# Side-chain substitutions in a minibinder against an addiction module antitoxin

The target was an addiction module antitoxin from Pseudomonadota, or possibly one domain of it.

Target sequence: MSVRLSKPDLDSLTGVDEVISRGDRTAYLGLIQRIIADPWGETAETVIKLYRRRVETDDPEFHAAPQYEAAYRLVQALRELR

Starting minibinder, 69 residues: NRRRRRRVLIRIVRILAELIGGDSEEMEEDYEEFLEELEEIMENPDEEEQVEQIQELLQEFVEKVEEHQ

A model of the two together, with the target as the first chain:
Amino acid sequence: MSVRLSKPDLDSLTGVDEVISRGDRTAYLGLIQRIIADPWGETAETVIKLYRRRVETDDPEFHAAPQYEAAYRLVQALRELR
Amino acid sequence: NRRRRRRVLIRIVRILAELIGGDSEEMEEDYEEFLEELEEIMENPDEEEQVEQIQELLQEFVEKVEEHQ
Repeated sequence: MSVRLSKPDLDSLTGVDEVISRGDRTAYLGLIQRIIADPWGETAETVIKLYRRRVETDDPEFHAAPQYEAAYRLVQALRELR
Repeated sequence: NRRRRRRVLIRIVRILAELIGGDSEEMEEDYEEFLEELEEIMENPDEEEQVEQIQELLQEFVEKVEEHQ
């Protein structure tokens, strides 16, 4: 039982990647709220980096993970608001 | 450009609904409430205050959708 060792870090690339790929609903909502609160913050920048990396590598697994594109589109739309 | 900003906000809400998921009837009620509050916010001539009100509106929308789950 090592709950403390699995705590997601939404300020890291690995932590955001884990939330988008295998996070539960509570983790997704936490990510969304952080993006809404600061669309130019580190969490939102990480979402952009993850999406771009997957698109650039032409990874076959990317086609089965639409959550990356949806999170990216949310960041873009929030930034257009300002 | 109030029309453009309004359109962007509506798109954001639809993206959020897609990401969060939920009952479509409850989502329609939340969406209608969102639009009513948006119309009031868009009448605010203070652009900086309007942006703050929009961020609060989006957070409230997420909380309402979460409540239905």

The site was largely helical, with a hydrophobic surface formed by target L29, I32, I36, L74, A77, L78 and L81, and polar groups supplied by target R25, Q33, E80 and R82. Binder helix 1 lay mainly along target residues 70 to 81, and helix 3 mainly along target residues 29 to 36. Each trial altered the best binder so far, called the template; residues below belong to the binder unless assigned to the target. All structures and outcomes were computed, not measured, and real binding may differ.

## 1. L19→H and E66→R

Under L19→H and E66→R, predicted affinity held roughly steady. In helix 1, H19 exchanged target I32 for target P66, and L16 lost target L74. In helix 3, R66 added hydrogen bonds to target Q33 and the backbone of target T26. Gains and losses may have cancelled, and the starting design remained the template.

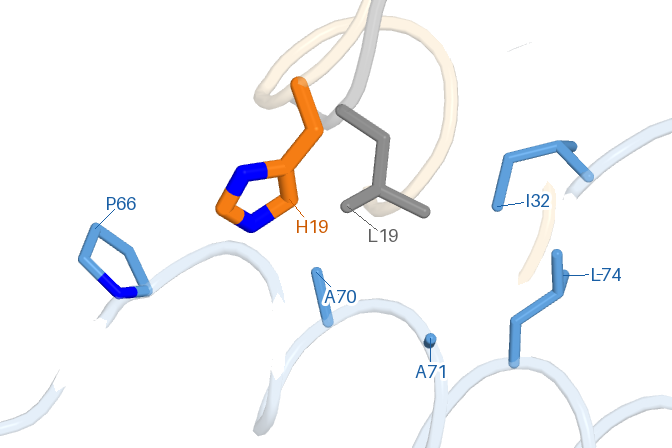
L19→H near target I32, P66 and A70, with the old side chain in gray, the new in orange and target residues in blue. Here and below, any dashes link polar atoms that lie close in one sampled model; only those that persist from model to model count as bonds in the text.

## 2. L19→Q and E66→L

With L19→Q and E66→L, the modelled hold on the target tightened. Q19 gave up target I32 but lay against target Y28 and hydrogen-bonded to it, a pairing suited to an amide. L66 extended the glutamate's contact with target L29 to target T26 and Q33, placing a nonpolar side chain beside a leucine. Either could have helped, and both entered the template.

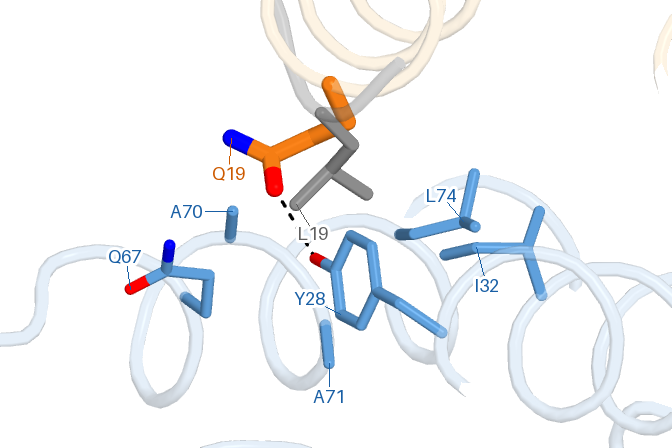
L19→Q among target Y28, I32 and A70.

## 3. Q55→V and L58→Y

According to the structural model, Q55→V and L58→Y in helix 3 greatly decreased binding. Q55 had hydrogen-bonded to target R82 and the backbone of target I36, whereas valine could only rest against that isoleucine. The larger Y58 found no new partner, and helix 1 lost contacts with target E80 and L81. Lost hydrogen bonds or crowding may have been responsible, and neither substitution was kept.

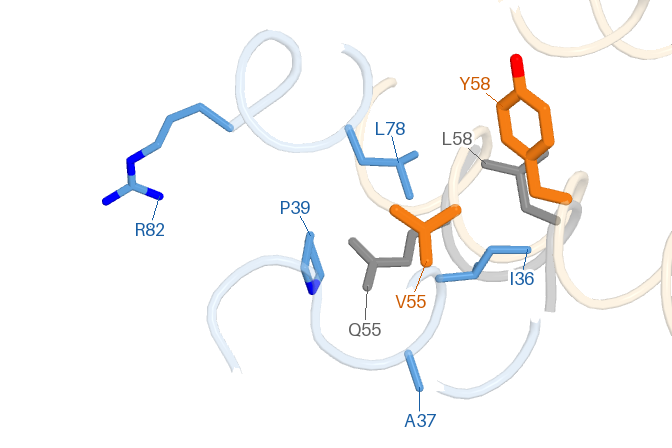
Q55→V and L58→Y beside target I36 and R82.

## 4. V62→I and E63→T

Carrying V62→I and E63→T, the design was predicted to bind more strongly than the template. V62 had touched only target Q33, while isoleucine, one carbon larger, also reached target I32 and I36. T63 hydrogen-bonded to target Q33, which the glutamate had merely grazed. Helix 3 plausibly benefited from both hydrophobic burial and polar pairing, and the pair was carried forward.

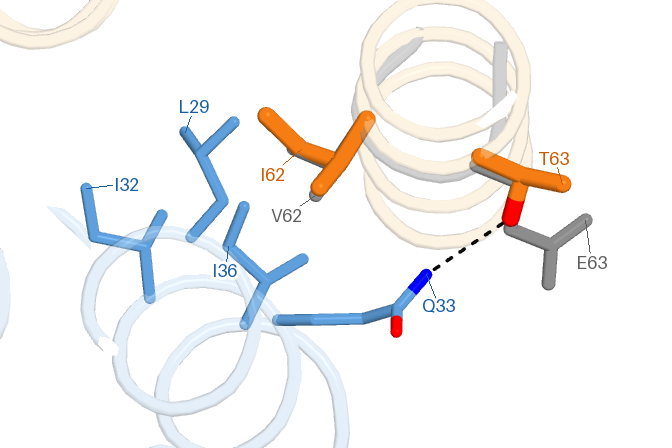
V62→I and E63→T facing target I32, Q33 and I36.

## 5. R5→F and R11→Y

Under R5→F and R11→Y, computed affinity fell sharply. F5 added target A77 to the arginine's contact with target L81, but Y11 forfeited the salt bridge to target E80 and scarcely reached target E69. R4 and V8 also lost target E80, suggesting that helix 1 depended on its attachment there. The template stood.

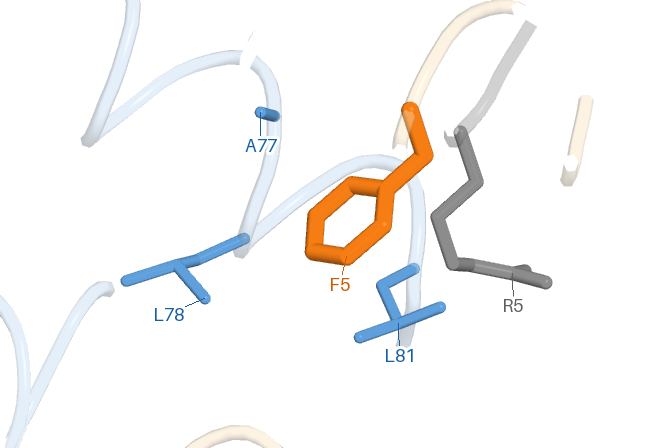
R5→F near target A77 and L81, with the old binder laid onto the new pose.

## 6. R5→P, V51→E and L66→F

With R5→P, V51→E and L66→F, the predicted hold loosened greatly. P5 and E51 retained only marginal contact with target L81 and R82, respectively, while F66 traded target T26 for target R25. Proline lacks a backbone NH and may have disturbed helix 1, where R4 lost its hydrogen bond to target E80. All three were discarded.

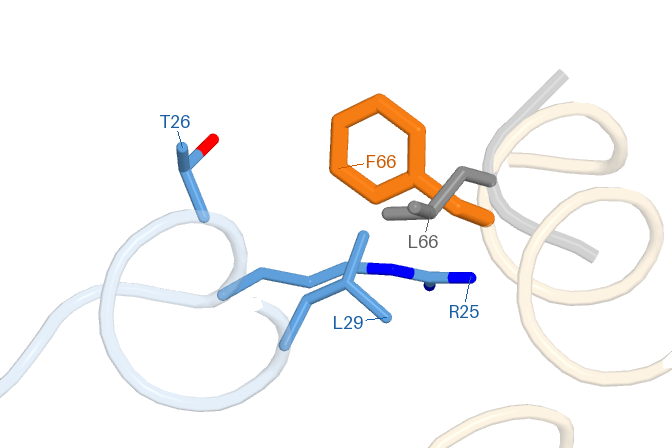
L66→F near target R25, T26 and L29, with the old binder superposed on the new pose.

## 7. R11→Y and L66→M

According to the model, R11→Y and L66→M decreased binding substantially. Y11 lay against target R73 and A77, but a neutral ring could not reproduce the salt bridge to target E80. M66 kept target L29 and lost target T26. This second setback with tyrosine pointed to the charge at position 11, without isolating it. Neither was retained.

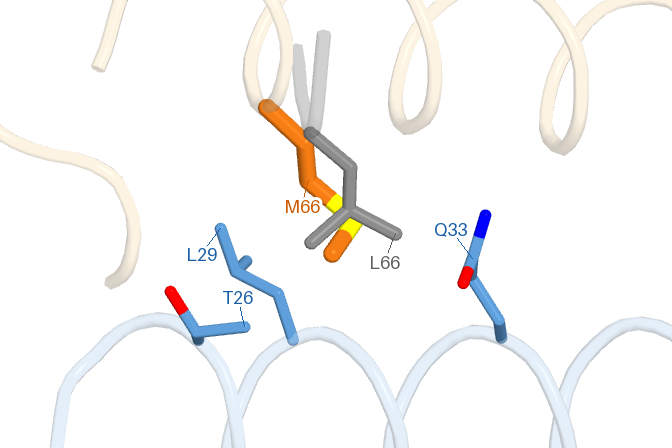
L66→M beside target T26, L29 and Q33.

## 8. T63→N and V65→L

Carrying T63→N and V65→L, the design was expected to be a far weaker binder, and it was dropped. N63 preserved the hydrogen bond to target Q33, and L65 engaged target R25 and L29, which valine had only brushed. These local contacts did not explain the result, although I62 leaving target I32 and Q59 leaving target A37 suggested a shifted helix 3.

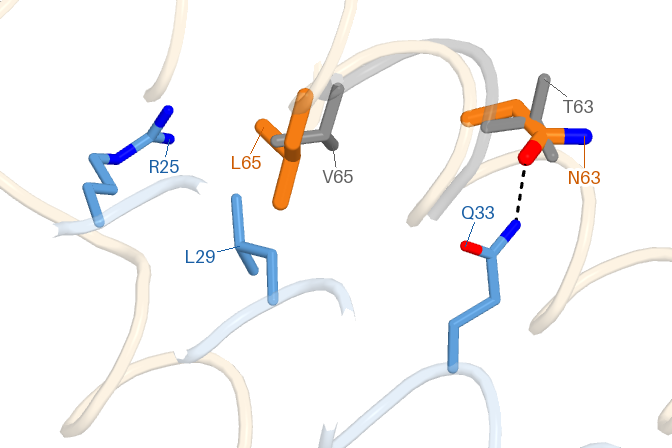
V65→L and T63→N facing target R25, L29 and Q33.

## 9. V8→I, I15→L and Q59→M

Under V8→I, I15→L and Q59→M, predicted affinity dropped steeply. I8 kept target A77 but lost target E80 and L81, and L15 kept target R73 but lost target L74. In helix 3, M59 added target Q33 to its neighbours, target I36 and A37. Poorer packing along helix 1 was a plausible cause, and the template was unchanged.

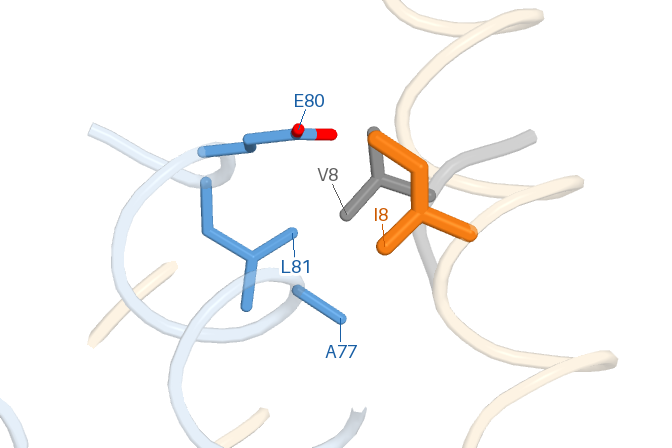
V8→I beside target A77, E80 and L81.

## 10. I15→L and Q69→D

With I15→L and Q69→D, the computed hold became much looser. At the binder's C-terminus, D69 turned a simple contact with target R25 into a salt bridge. However, L15 again missed target L74, and I62 lost target I36. The new charge pair apparently could not offset the lost hydrophobic contacts, and neither substitution was adopted.

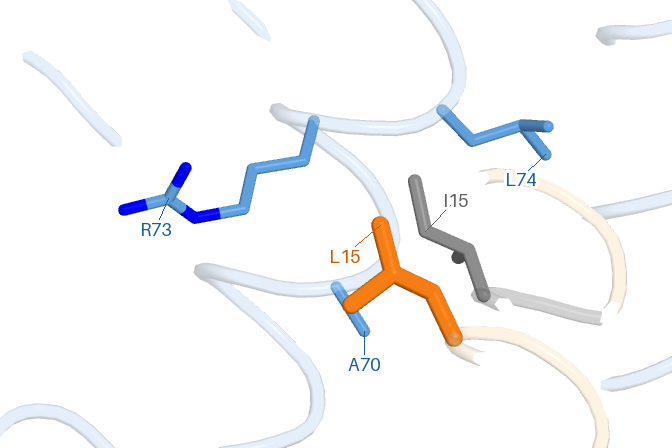
I15→L beside target A70, R73 and L74.

## 11. R4→D and I54→L

In the structural model, R4→D and I54→L strongly decreased binding. R4 had hydrogen-bonded to the backbone of target E80; aspartate made no lasting contact and may have been repelled by that glutamate. In helix 3, L54 largely withdrew from target L81, and farther away Q19 lost its hydrogen bond to target Y28. The pair was set aside.

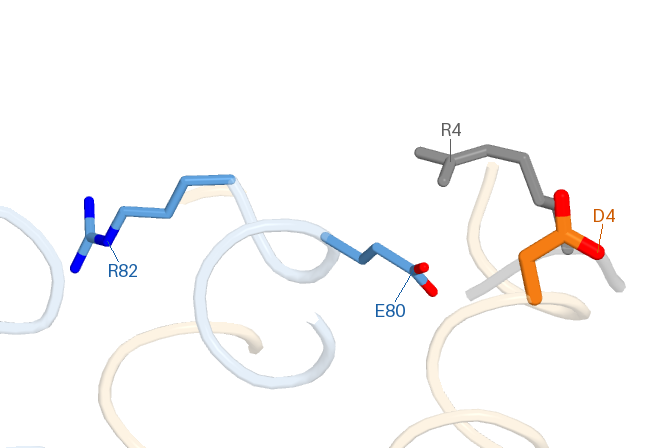
R4→D near target E80 and R82.

## 12. L16→I, L58→Y and Q69→N

Carrying L16→I, L58→Y and Q69→N, the binder was predicted to be far weaker than the template, which was retained. Position 16 moved from target L74 to target I32, Y58 stayed on target I36, and N69 added a hydrogen bond to target R25. As in trial 3, Y58 coincided with helix 1 losing contacts at target E80 and L81, so its bulk may have displaced the binder.

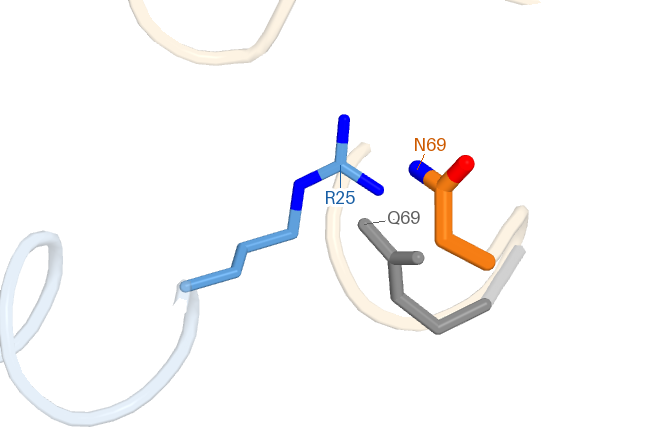
Q69→N beside target R25, with the old binder laid onto the new pose.

## 13. R4→A and L66→I

Under R4→A and L66→I, modelled affinity stayed about level, and the template was kept. A4 lost the hydrogen bond to the backbone of target E80, while I66 remained on target L29 and exchanged target T26 for target Q33. That hydrogen bond therefore seemed dispensable, leaving the negative charge or I54→L as likelier causes in trial 11.

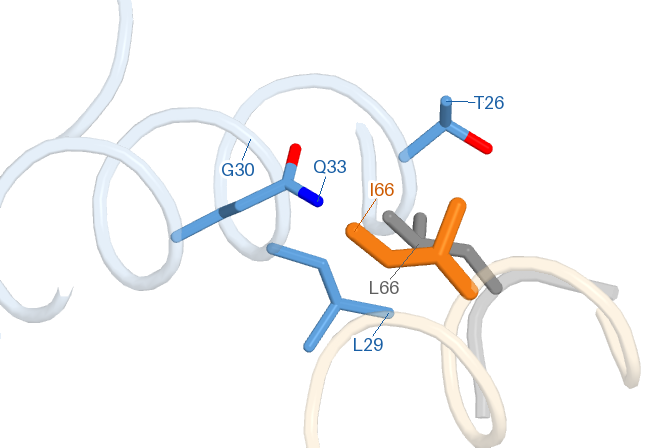
L66→I among target T26, L29 and Q33.

## 14. V8→I and Q59→M

With V8→I and Q59→M, the predicted hold loosened, and the pair was not kept. I8 retained valine's partners, target A77, E80 and L81, and M59 gained target Q33, although I62 lost target I36. These contacts gave no clear explanation. Trial 9 differed only by I15→L and fell further, implicating leucine at position 15 in that background.

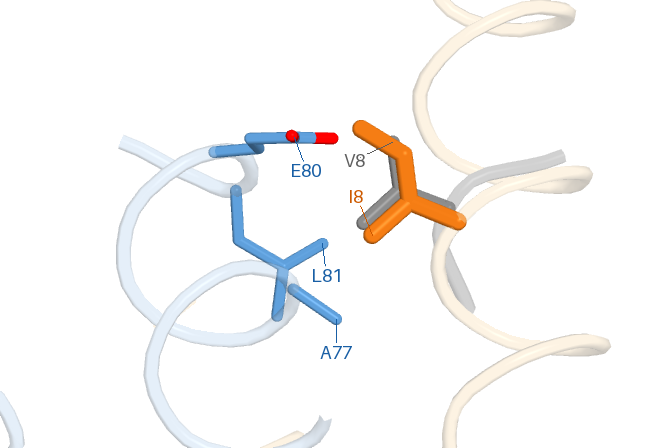
V8→I against target A77, E80 and L81.

## 15. I12→V, V51→I and Q59→E

According to the model, I12→V, V51→I and Q59→E greatly reduced binding. The shorter V12 met target R73 and L74 in place of target A77 and L78, and V8 lost target E80 and L81. I51 gained target L81, but the charged E59 lost most of glutamine's contact with the nonpolar target I36 and A37. Helix 1 may have slipped, and none of the three was retained.

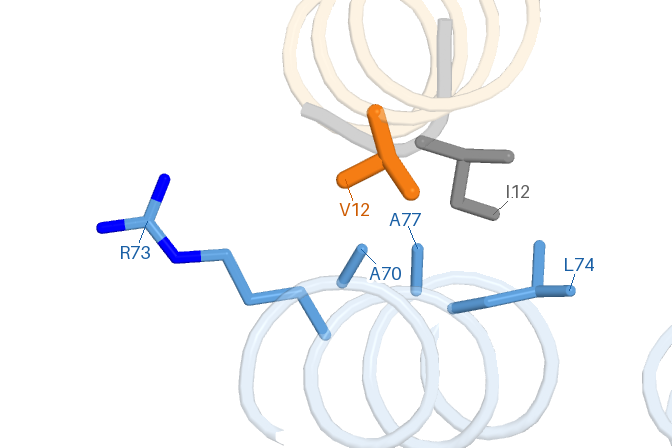
I12→V near target R73, L74 and A77, with the old binder superposed on the new pose.

## 16. I12→L and I62→A

Carrying I12→L and I62→A, the design was expected to bind far more weakly. L12 exchanged target L78 for target L74. Alanine at position 62 lost target I32 and I36 and only skimmed target Q33, probably leaving hydrophobic surface uncovered. Q19 also parted from target Y28. The template kept both isoleucines.

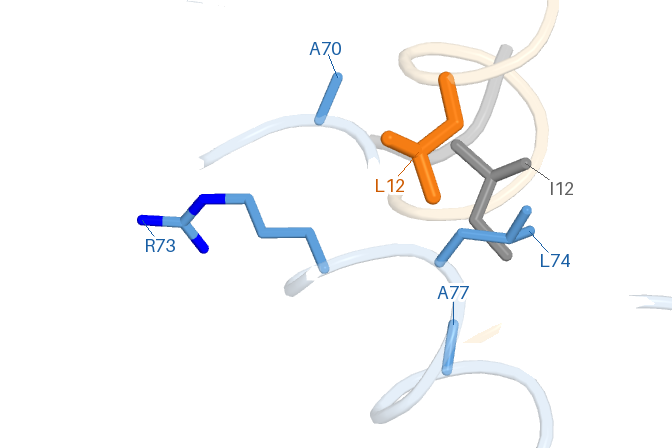
I12→L near target L74 and A77, with the old binder laid onto the new pose.

## 17. R5→F and L16→F

Under R5→F and L16→F, computed affinity went down. Both rings found extra partners: F5 reached target A77, and F16 reached target Y28 and I32 while keeping target L74. Yet, as in trial 5, V8 lost target A77 and E80, suggesting that F5 displaced this end of helix 1. Neither was carried forward.

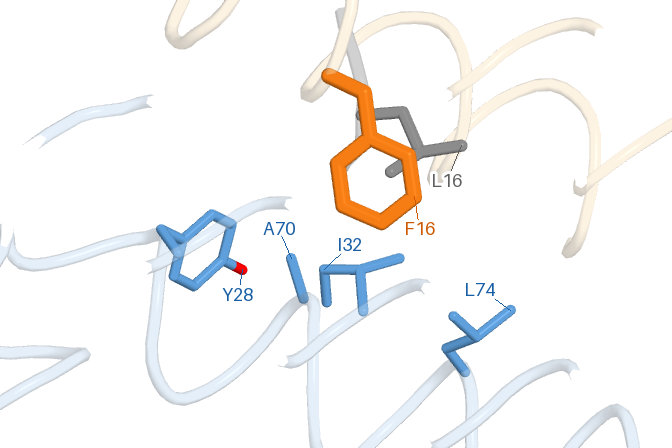
L16→F among target Y28, I32 and L74, with the old binder superposed on the new pose.

## 18. Q55→H and T63→I

With Q55→H and T63→I, the modelled hold slackened severely. H55 rested on target I36 instead of hydrogen-bonding to target R82, and I63, lacking threonine's hydroxyl, could not bond to target Q33. Losing either polar link may have weakened the attachment of helix 3, and the template stood.

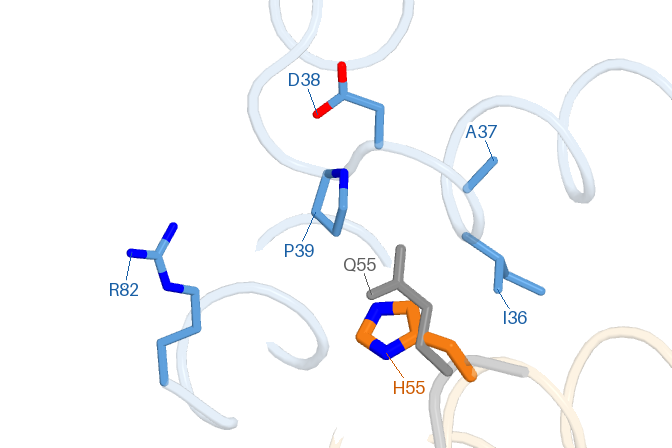
Q55→H near target I36, P39 and R82.

## 19. M27→E, Q55→R and Q59→M

According to the structural model, M27→E, Q55→R and Q59→M increased binding, and all three entered the template. In helix 2, where M27 had made no stable contact, E27 formed a salt bridge with target R25. M59 spanned target Q33, I36 and A37, and I62 gained target L29. R55 replaced a hydrogen bond to target R82 with a nearby like charge, normally unfavourable. Since M59 had also appeared in poorer designs, the salt bridge was the likeliest benefit, but no variant isolated it.

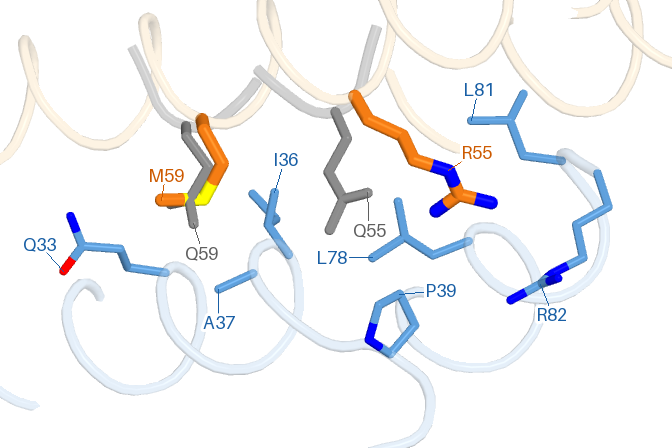
Q59→M and Q55→R facing target Q33, I36, A37 and R82.

## The final design and the preferences of the target

The design from trial 19 was the best overall and was predicted to bind far better than the start. It carried L19→Q, M27→E, Q55→R, Q59→M, V62→I, E63→T and E66→L.

Final sequence: NRRRRRRVLIRIVRILAEQIGGDSEEEEEDYEEFLEELEEIMENPDEEEQVEQIRELLMEFITKVLEHQ

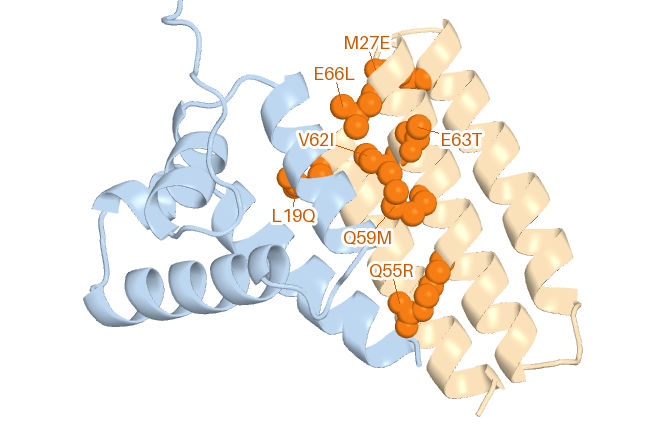
The final complex, with the target in pale blue, the binder in pale orange and side chains differing from the start as orange spheres.

The predictions favoured an aliphatic core on two binder helices, although substitutions came in groups and most individual preferences remained inferences. On helix 1, the β-branched V8, I12 and I15, together with L16, covered target L74, A77, L78 and L81. On helix 3, isoleucine at position 62 reached target I32 and I36, and leucine or isoleucine at position 66 suited target L29.

Around this core, the predictions favoured complementary polar groups: a positive charge at position 11 for target E80, an amide at 19 for target Y28, a carboxylate at 27 for target R25, and threonine at 63 for target Q33. They disfavoured designs with aromatic rings at positions 5, 11 or 58, proline at 5, acidic residues at 4, 51 or 59, alanine at 62, or even conservative replacements at 8, 12 and 15. New contacts seldom improved predicted binding when helix 1 lost its own.